# Side-chain requirements of a minibinder against transcription elongation factor GreA

This site on GreA, a transcription elongation factor from the Patescibacteria group, poses a mixed chemical problem. It combines nonpolar side chains, exposed backbone groups and charged helical surfaces, and a binder must compensate for the water it displaces from whichever polar groups it covers.

Target sequence: MEYLTPEGLEKIKKELDYLKNIKRREIAERLRQAISFGDLTENASYREAKEAQSFMEGKIAKLEDLLRNTSVQKKEKTGWVQIGSVVLVSSNSHKEKFEIVGANEGNPIERKISYNSPLGQMLLDKPEGAFVEIDTPSGKVKYKIIKID

Starting minibinder, 92 residues: GSNLSPEEIEERVQRIKDRVKYGMLIFLAPEAAAQAIREFYEELRRRLGNDKERLQAALEDLLEWVFETYPEDERDDIVYAIREAGYRVEML

Predicted starting complex, target first:
Amino acid sequence: MEYLTPEGLEKIKKELDYLKNIKRREIAERLRQAISFGDLTENASYREAKEAQSFMEGKIAKLEDLLRNTSVQKKEKTGWVQIGSVVLVSSNSHKEKFEIVGANEGNPIERKISYNSPLGQMLLDKPEGAFVEIDTPSGKVKYKIIKID
Amino acid sequence: GSNLSPEEIEERVQRIKDRVKYGMLIFLAPEAAAQAIREFYEELRRRLGNDKERLQAALEDLLEWVFETYPEDERDDIVYAIREAGYRVEML
Repeated sequence: MEYLTPEGLEKIKKELDYLKNIKRREIAERLRQAISFGDLTENASYREAKEAQSFMEGKIAKLEDLLRNTSVQKKEKTGWVQIGSVVLVSSNSHKEKFEIVGANEGNPIERKISYNSPLGQMLLDKPEGAFVEIDTPSGKVKYKIIKID
Repeated sequence: GSNLSPEEIEERVQRIKDRVKYGMLIFLAPEAAAQAIREFYEELRRRLGNDKERLQAALEDLLEWVFETYPEDERDDIVYAIREAGYRVEML
């Protein structure tokens, strides 16, 4: 069972809708046009369209499987870190803000921590003022949870 | 490609190794960490080409780190991804 935010779920549904209702038709038309040339064995346009079809159908299958195996967790106001929380932490005089997100939603650039990453697991269910410690490539880092929004 | 010194190449490789480890520790579920390792291998190959010794050394370093960092029941996919990359290096 994987957990997503409502926003993450909506993104997956929109992508799936686009693929199934728009892209699939576009590729089918490309295939139909390529077939009208009459020689499929040496038809680069046909080969390219078949490759696009295969990629798209694989992506559709992955997204449908994700939707079948996903539970949505809505953010609730609590005194503890949960999925959907925005957590302000401090370490060695530096402050950082992280958002706790569902599995497969982790994103280093956007500072989004999957709840089941090593650090995410340590932060879950911790209150403000709690400390967590993790070994990193540059040494042990001790985070203090300053604020949970 | 440019003509980087051996020291410059080693620094780039170290930054790639550190980046994947930080991403795995802080941001990624274990399942996504295995995918990050496959991407790490592809980036190493772009930097090191057919340098089997450096490629194997980087993979061995990462494997050791994974054993030190992840519980036994959470690392199978990660270890498998590293070992698959090692087999690909062996075949260069």

All structures and binding outcomes described here come from computation, not from experiment. Each mutant carries one substitution and is compared with the incumbent, the best design up to that point.

## 1. I26E

I26E gives a large predicted loss, and the starting design remains the incumbent. Ile26, in binder helix 1, rests against target Ile113 and Leu119 and forms a backbone hydrogen bond with target Ser117. The mutant cannot be placed reliably on the target. A likely reason is the cost of burying a carboxylate among aliphatic side chains.

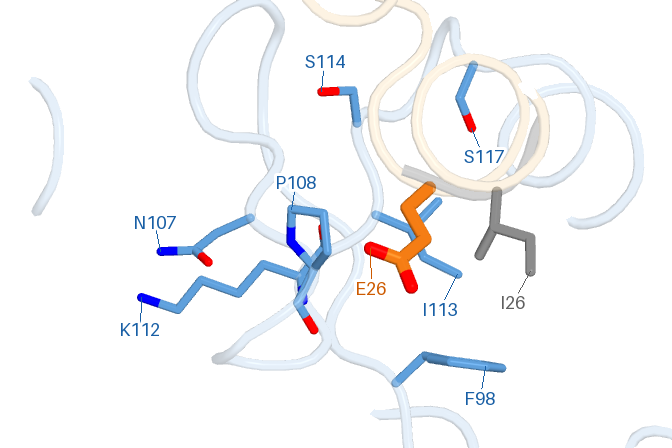
I26E overlaid on the incumbent's pose near target Ile113, Ser114 and Ser117, with the old side chain in gray, the new one in orange and target residues in blue. In every panel, a dashed line is a polar contact in that particular model; the text counts only contacts that most of the models share.

## 2. D18E

D18E is predicted to impair binding and is not kept. Asp18, in binder helix 1, only grazes target Pro137, yet the glutamate mutant yields no dependable model of the complex. The substitution preserves the charge and adds just a methylene group, and so marginal a contact does not explain the loss.

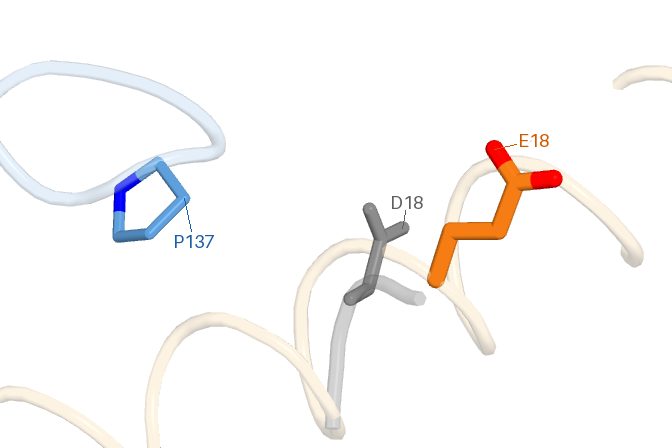
The D18E substitution beside target Pro137.

## 3. A29H

With A29H, predicted binding is greatly reduced, so alanine stays. Ala29 lies in the loop after binder helix 1, at the fringe of target Ser114, Asn116 and Ser117. The histidine mutant has no well-defined binding geometry. An imidazole ring may need more room than this position offers to a methyl group.

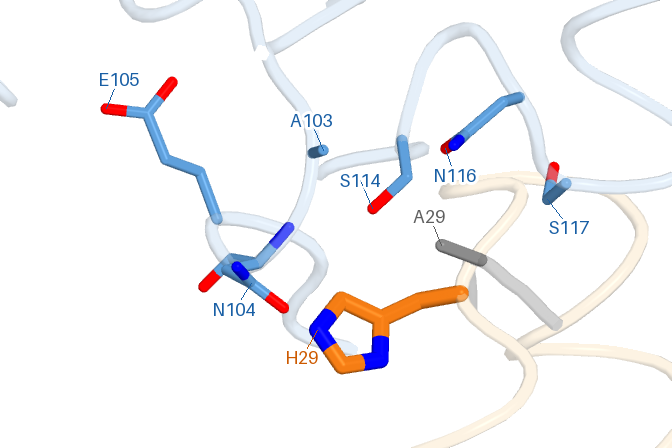
A29H superimposed on the incumbent's pose, with target Ser114, Asn116 and Ser117 among the residues shown.

## 4. Y70Q

Y70Q produces a large predicted loss and is discarded. Tyr70, in a binder loop, lies against target Pro118, a common pairing of an aromatic face with a proline ring. With glutamine, the placement of the binder becomes uncertain. A flexible, polar amide probably reproduces the packing of tyrosine poorly.

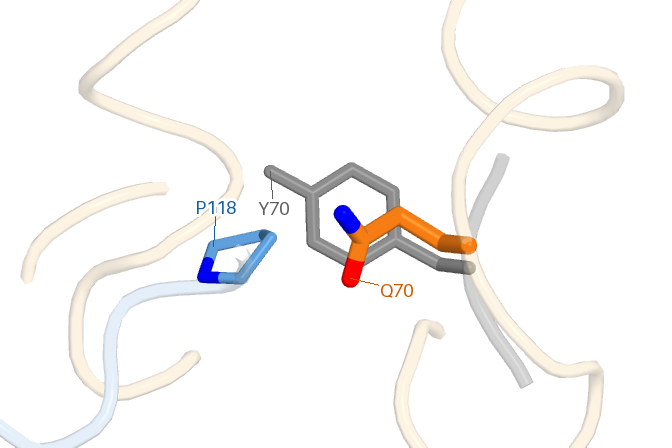
Y70Q laid onto the incumbent's pose next to target Pro118.

## 5. Y70W

Y70W is predicted to impair binding severely, leaving the incumbent in place. Where binder Tyr70 meets target Pro118, tryptophan gives no trustworthy arrangement of the complex. Aromatic character alone therefore seems insufficient. Together with Y70Q, this suggests that the particular shape or hydroxyl of tyrosine matters, either at the interface or within the binder's own fold.

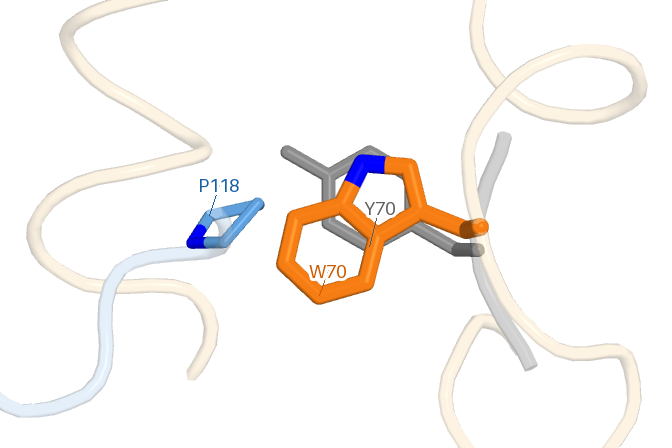
Y70W overlaid on the incumbent's pose, with target Pro118.

## 6. L28G

L28G gives a large predicted gain and becomes the incumbent. Leu28, in the loop after binder helix 1, makes only glancing contact with target Gly106, Ser114, Ser117 and Pro118. Glycine stays lightly in touch with all but the proline.

The larger changes occur elsewhere. Binder Ala29 now sits against target Pro108, and binder Glu31 forms a salt bridge with target Lys59 while approaching the like-charged target Glu15. Binder Tyr70 loses its packing with target Pro118. Glycine removes bulk and permits backbone angles unfavorable for leucine, which plausibly lets the binder settle into a better fit.

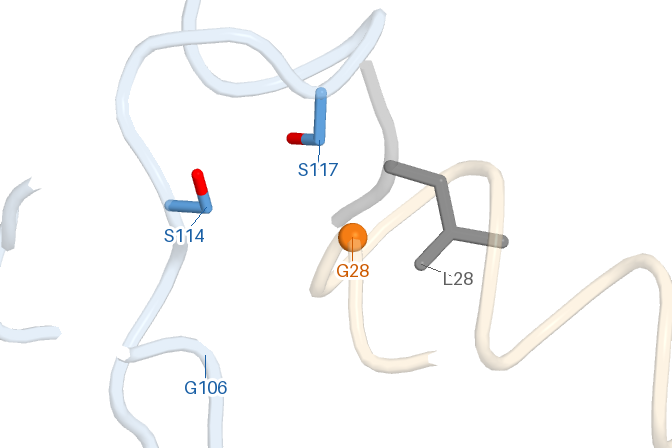
The L28G substitution with target Gly106, Ser114 and Ser117.

## 7. D77Y

D77Y leaves predicted binding essentially unchanged, and the L28G design remains the incumbent. Asp77, in binder helix 4, contacts target Phe55 and forms a salt bridge with target Lys59. Tyrosine lies against both and hydrogen-bonds to the lysine. The added packing and hydrogen bond may roughly repay the lost ion pair.

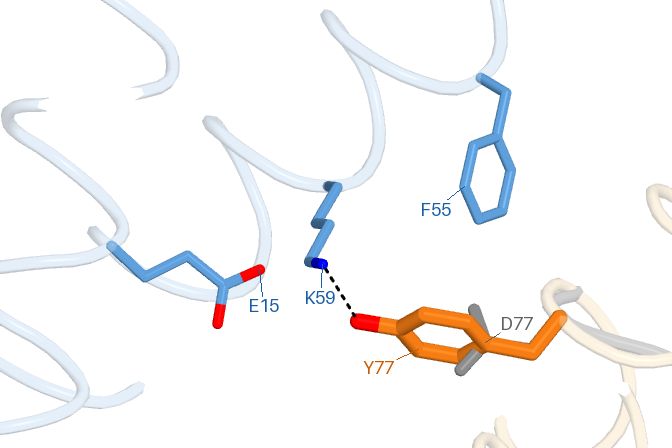
D77Y shown with target Glu15, Phe55 and Lys59.

## 8. L25F

A large predicted loss follows from L25F, which is not carried forward. Leu25, in binder helix 1, contacts target Pro118, and its backbone hydrogen-bonds to that of target Leu119. Phenylalanine keeps the proline contact and reaches target Ile134, Asp135, Thr136 and Pro137, but the hydrogen bond disappears. The ring may push the main chain out of register, a cost that neither the wider packing nor a new backbone hydrogen bond between binder Gly28 and target Ser114 appears to offset.

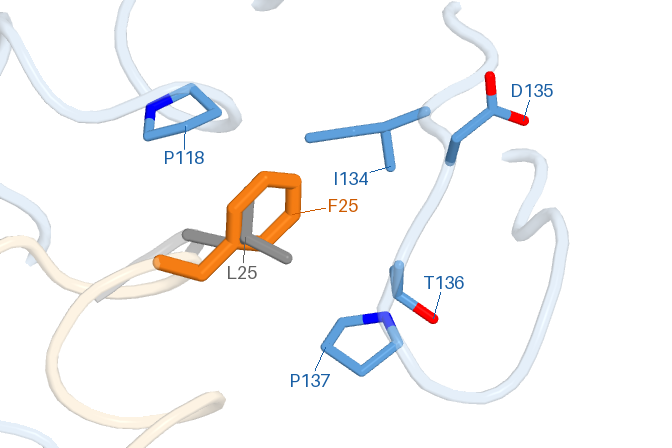
L25F with target Pro118 and the segment from Ile134 to Pro137.

## 9. E31D

E31D is predicted to be about neutral, so glutamate is retained. Glu31, in binder helix 2, pairs with target Lys59 but also lies near target Glu15. The shorter aspartate leaves both and merely brushes target Gly106. An attraction and a repulsion are removed together, and their effects may cancel.

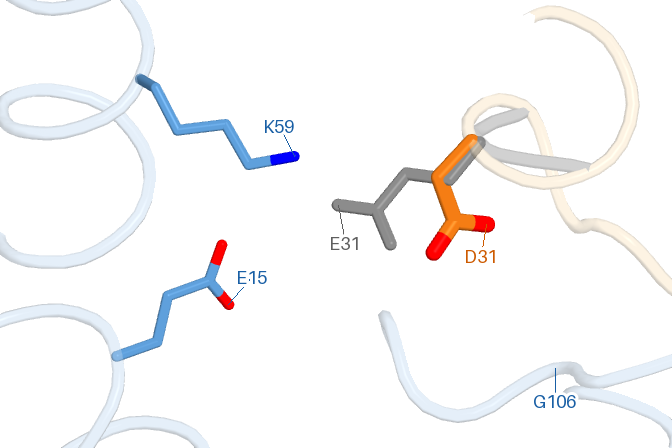
The E31D substitution with target Glu15, Lys59 and Gly106.

## 10. F27W

Predicted binding is reduced by F27W, and the incumbent stands. Phe27, in binder helix 1, nestles among target Phe98, Pro108, Arg111 and Ile113 and shares a main-chain hydrogen bond with target Ser114. Tryptophan preserves these interactions and adds target Lys112, but neighboring binder Ile26 loses contact with target Ile134. The larger indole seems to be accommodated at the expense of adjacent packing.

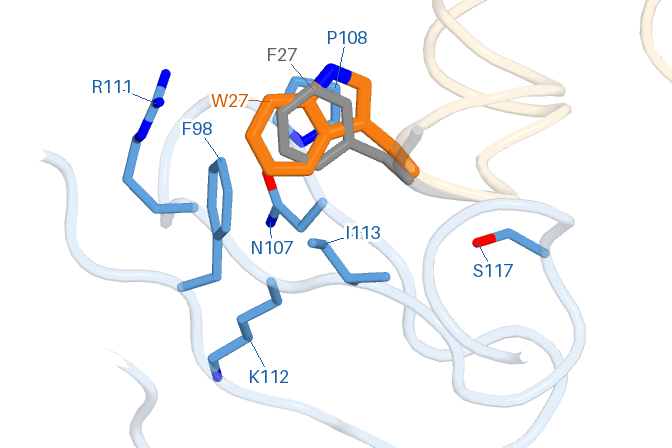
F27W among target Phe98, Pro108, Arg111, Lys112 and Ile113.

## 11. F27S

F27S causes a large predicted loss and is set aside. Serine retains the main-chain hydrogen bond with target Ser114 and contacts target Gly106, Asn107 and Pro108, but gives up the ring's packing with target Phe98, Arg111 and Ile113. Binder Ile26 shifts from target Ile134 to Ile113, binder Ala29 leaves target Pro108, and binder Glu90 meets target Ala44. Backbone pairing apparently cannot make up for a poorly filled nonpolar pocket.

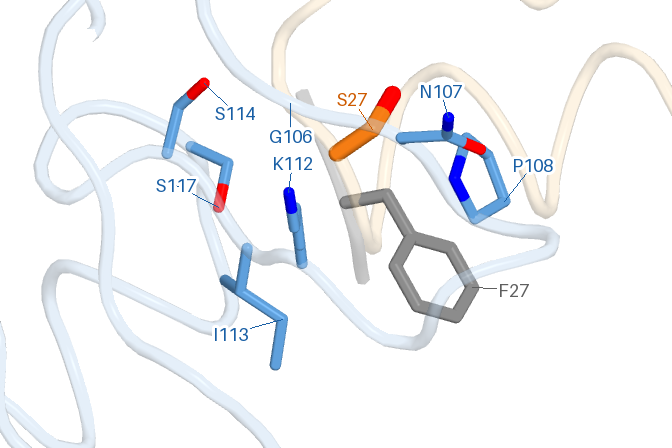
F27S with nearby target residues, including Gly106, Asn107, Pro108 and Ser114.

## 12. Y87R

Y87R makes little difference to predicted binding and is not adopted. Tyr87, in binder helix 4, lies along target Arg47, Glu48 and Glu51. Arginine keeps contact with the glutamates and forms a salt bridge with target Glu51, while binder Arg83 loses its own bridge to that residue. The new ion pair thus appears to replace an existing one without adding to the interface.

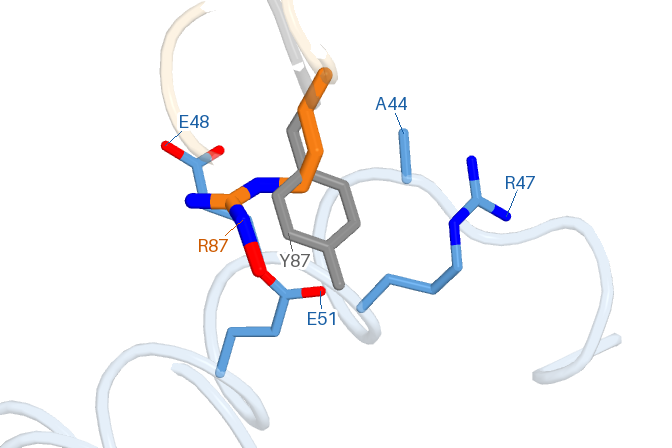
Y87R alongside target Ala44, Arg47, Glu48 and Glu51.

## 13. D76N

With D76N, predicted binding is effectively unchanged, and so is the incumbent. At this position in binder helix 4, aspartate and asparagine both only skim target Phe55. Elsewhere, binder Glu84 is no longer close to the like-charged target Glu48, without evident benefit. The charge at binder position 76 seems to matter little in this background.

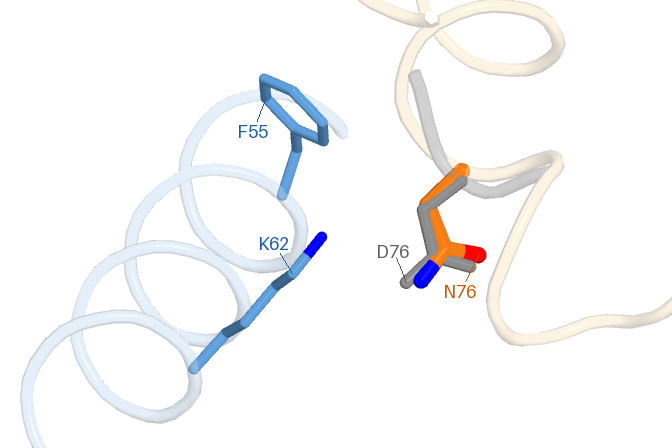
The D76N substitution with target Phe55 and Lys62.

## 14. I26N

I26N is predicted to impair binding greatly, so isoleucine stays. In the incumbent, binder Ile26 contacts target Leu119 and Ile134 and makes a backbone hydrogen bond with target Ser117. Asparagine keeps only the leucine contact and bonds instead to the backbone of target Asp135.

Binder Phe27 gains contact with target Lys112, and both it and binder Gly28 gain backbone hydrogen bonds to target Ser114. However, binder Lys21 leaves target Pro137, and binder Leu25 loses its main-chain bond with target Leu119. Since a neutral amide fares poorly here, as glutamate does, the position probably needs a nonpolar side chain and not simply an uncharged one.

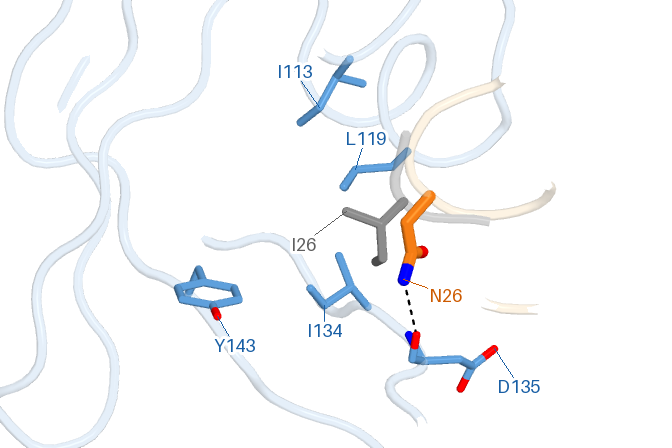
I26N among target Ile113, Leu119, Ile134, Asp135 and Tyr143.

## 15. F27N

F27N brings a large predicted loss and is rejected. Binder Phe27 occupies the pocket formed by target Phe98, Pro108, Arg111 and Ile113, whereas the asparagine mutant has no reliably modelled bound position. The serine, asparagine and tryptophan results together suggest that this pocket suits a phenyl ring and tolerates extra aromatic bulk better than a small polar group.

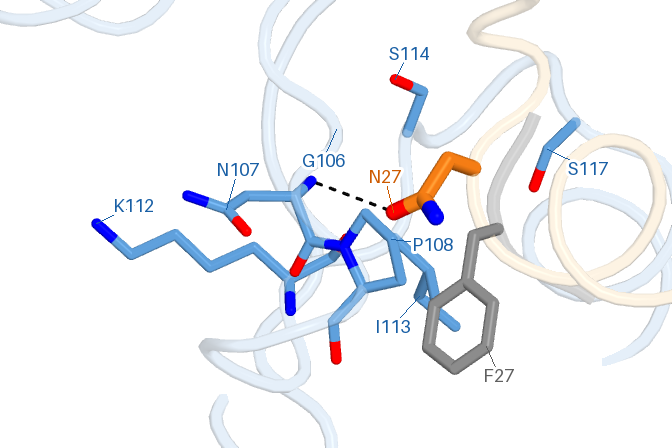
F27N laid onto the incumbent's pose near target Pro108, Lys112, Ile113 and Ser114.

## 16. Y22T

Y22T is predicted to improve binding and joins L28G in the incumbent. Tyr22, in binder helix 1, has only slight contact with target Pro137, and threonine is similarly peripheral to target Thr136 and Pro137. Meanwhile, binder Ile26 exchanges its packing with target Ile134 for target Ile113. The smaller side chain may let the helix seat more favorably, although its direct contacts do not account for the gain.

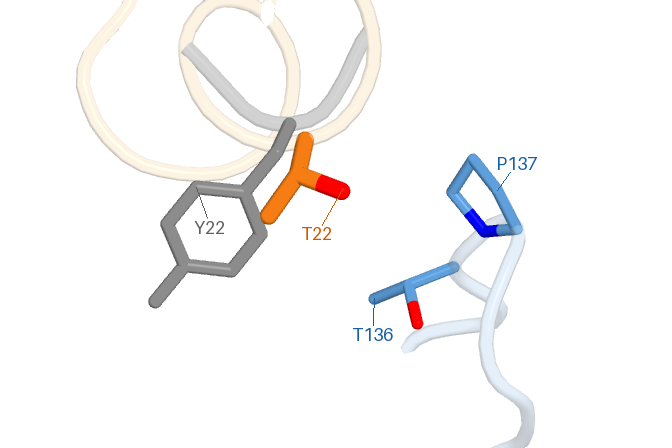
The Y22T substitution beside target Thr136 and Pro137.

## The final design and the target's preferences

The best design overall is L28G+Y22T, which shows a large predicted gain over the start and has a confidently modelled interface.

Final sequence: GSNLSPEEIEERVQRIKDRVKTGMLIFGAPEAAAQAIREFYEELRRRLGNDKERLQAALEDLLEWVFETYPEDERDDIVYAIREAGYRVEML

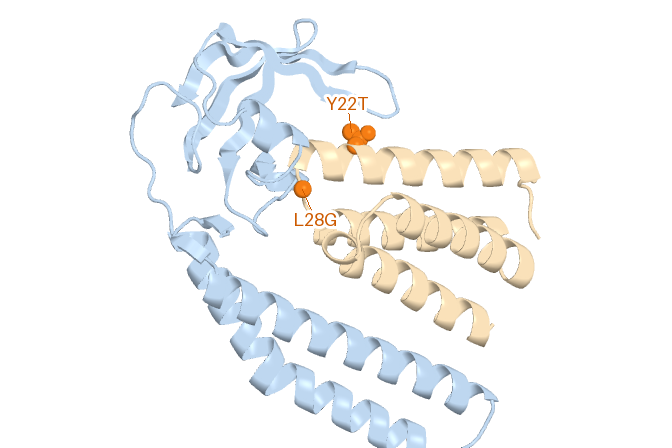
The whole final complex, with the target in pale blue, the binder in pale orange and the side chains that differ from the start as orange spheres.

The predictions favor a closely fitted nonpolar anchor at the end of binder helix 1. Binder Leu25 lies against target Pro118 and Ile134, binder Ile26 against target Ile113 and Leu119, and binder Phe27 among target Phe98, Pro108, Arg111 and Ile113. Backbone hydrogen bonds tie this segment to target Leu119, Ser117 and Ser114. Small residues are preferred around the anchor: threonine over tyrosine at binder position 22, glycine over leucine at 28, and alanine over histidine at 29.

Binder helix 4 covers the target's charged helical face. Its Tyr80 rests on target Glu51, Ala52 and Phe55, while binder Asp76, Asp77, Arg83 and Glu90 pair with target Lys62, Lys59, Glu51 and Arg47, respectively. This region appears more permissive, since the substitutions tested at binder positions 76, 77 and 87 are about neutral, as is E31D in helix 2.

The predictions disfavor polar side chains at binder positions 26 and 27, larger rings at 25 and 27, and glutamate in place of Asp18. They also favor keeping binder Tyr70, although it is tested only before L28G removes its packing with the target. Above all, the models favor aliphatic side chains at binder positions 25 and 26 and a phenyl ring at 27, with compact neighbors and intact backbone hydrogen bonds.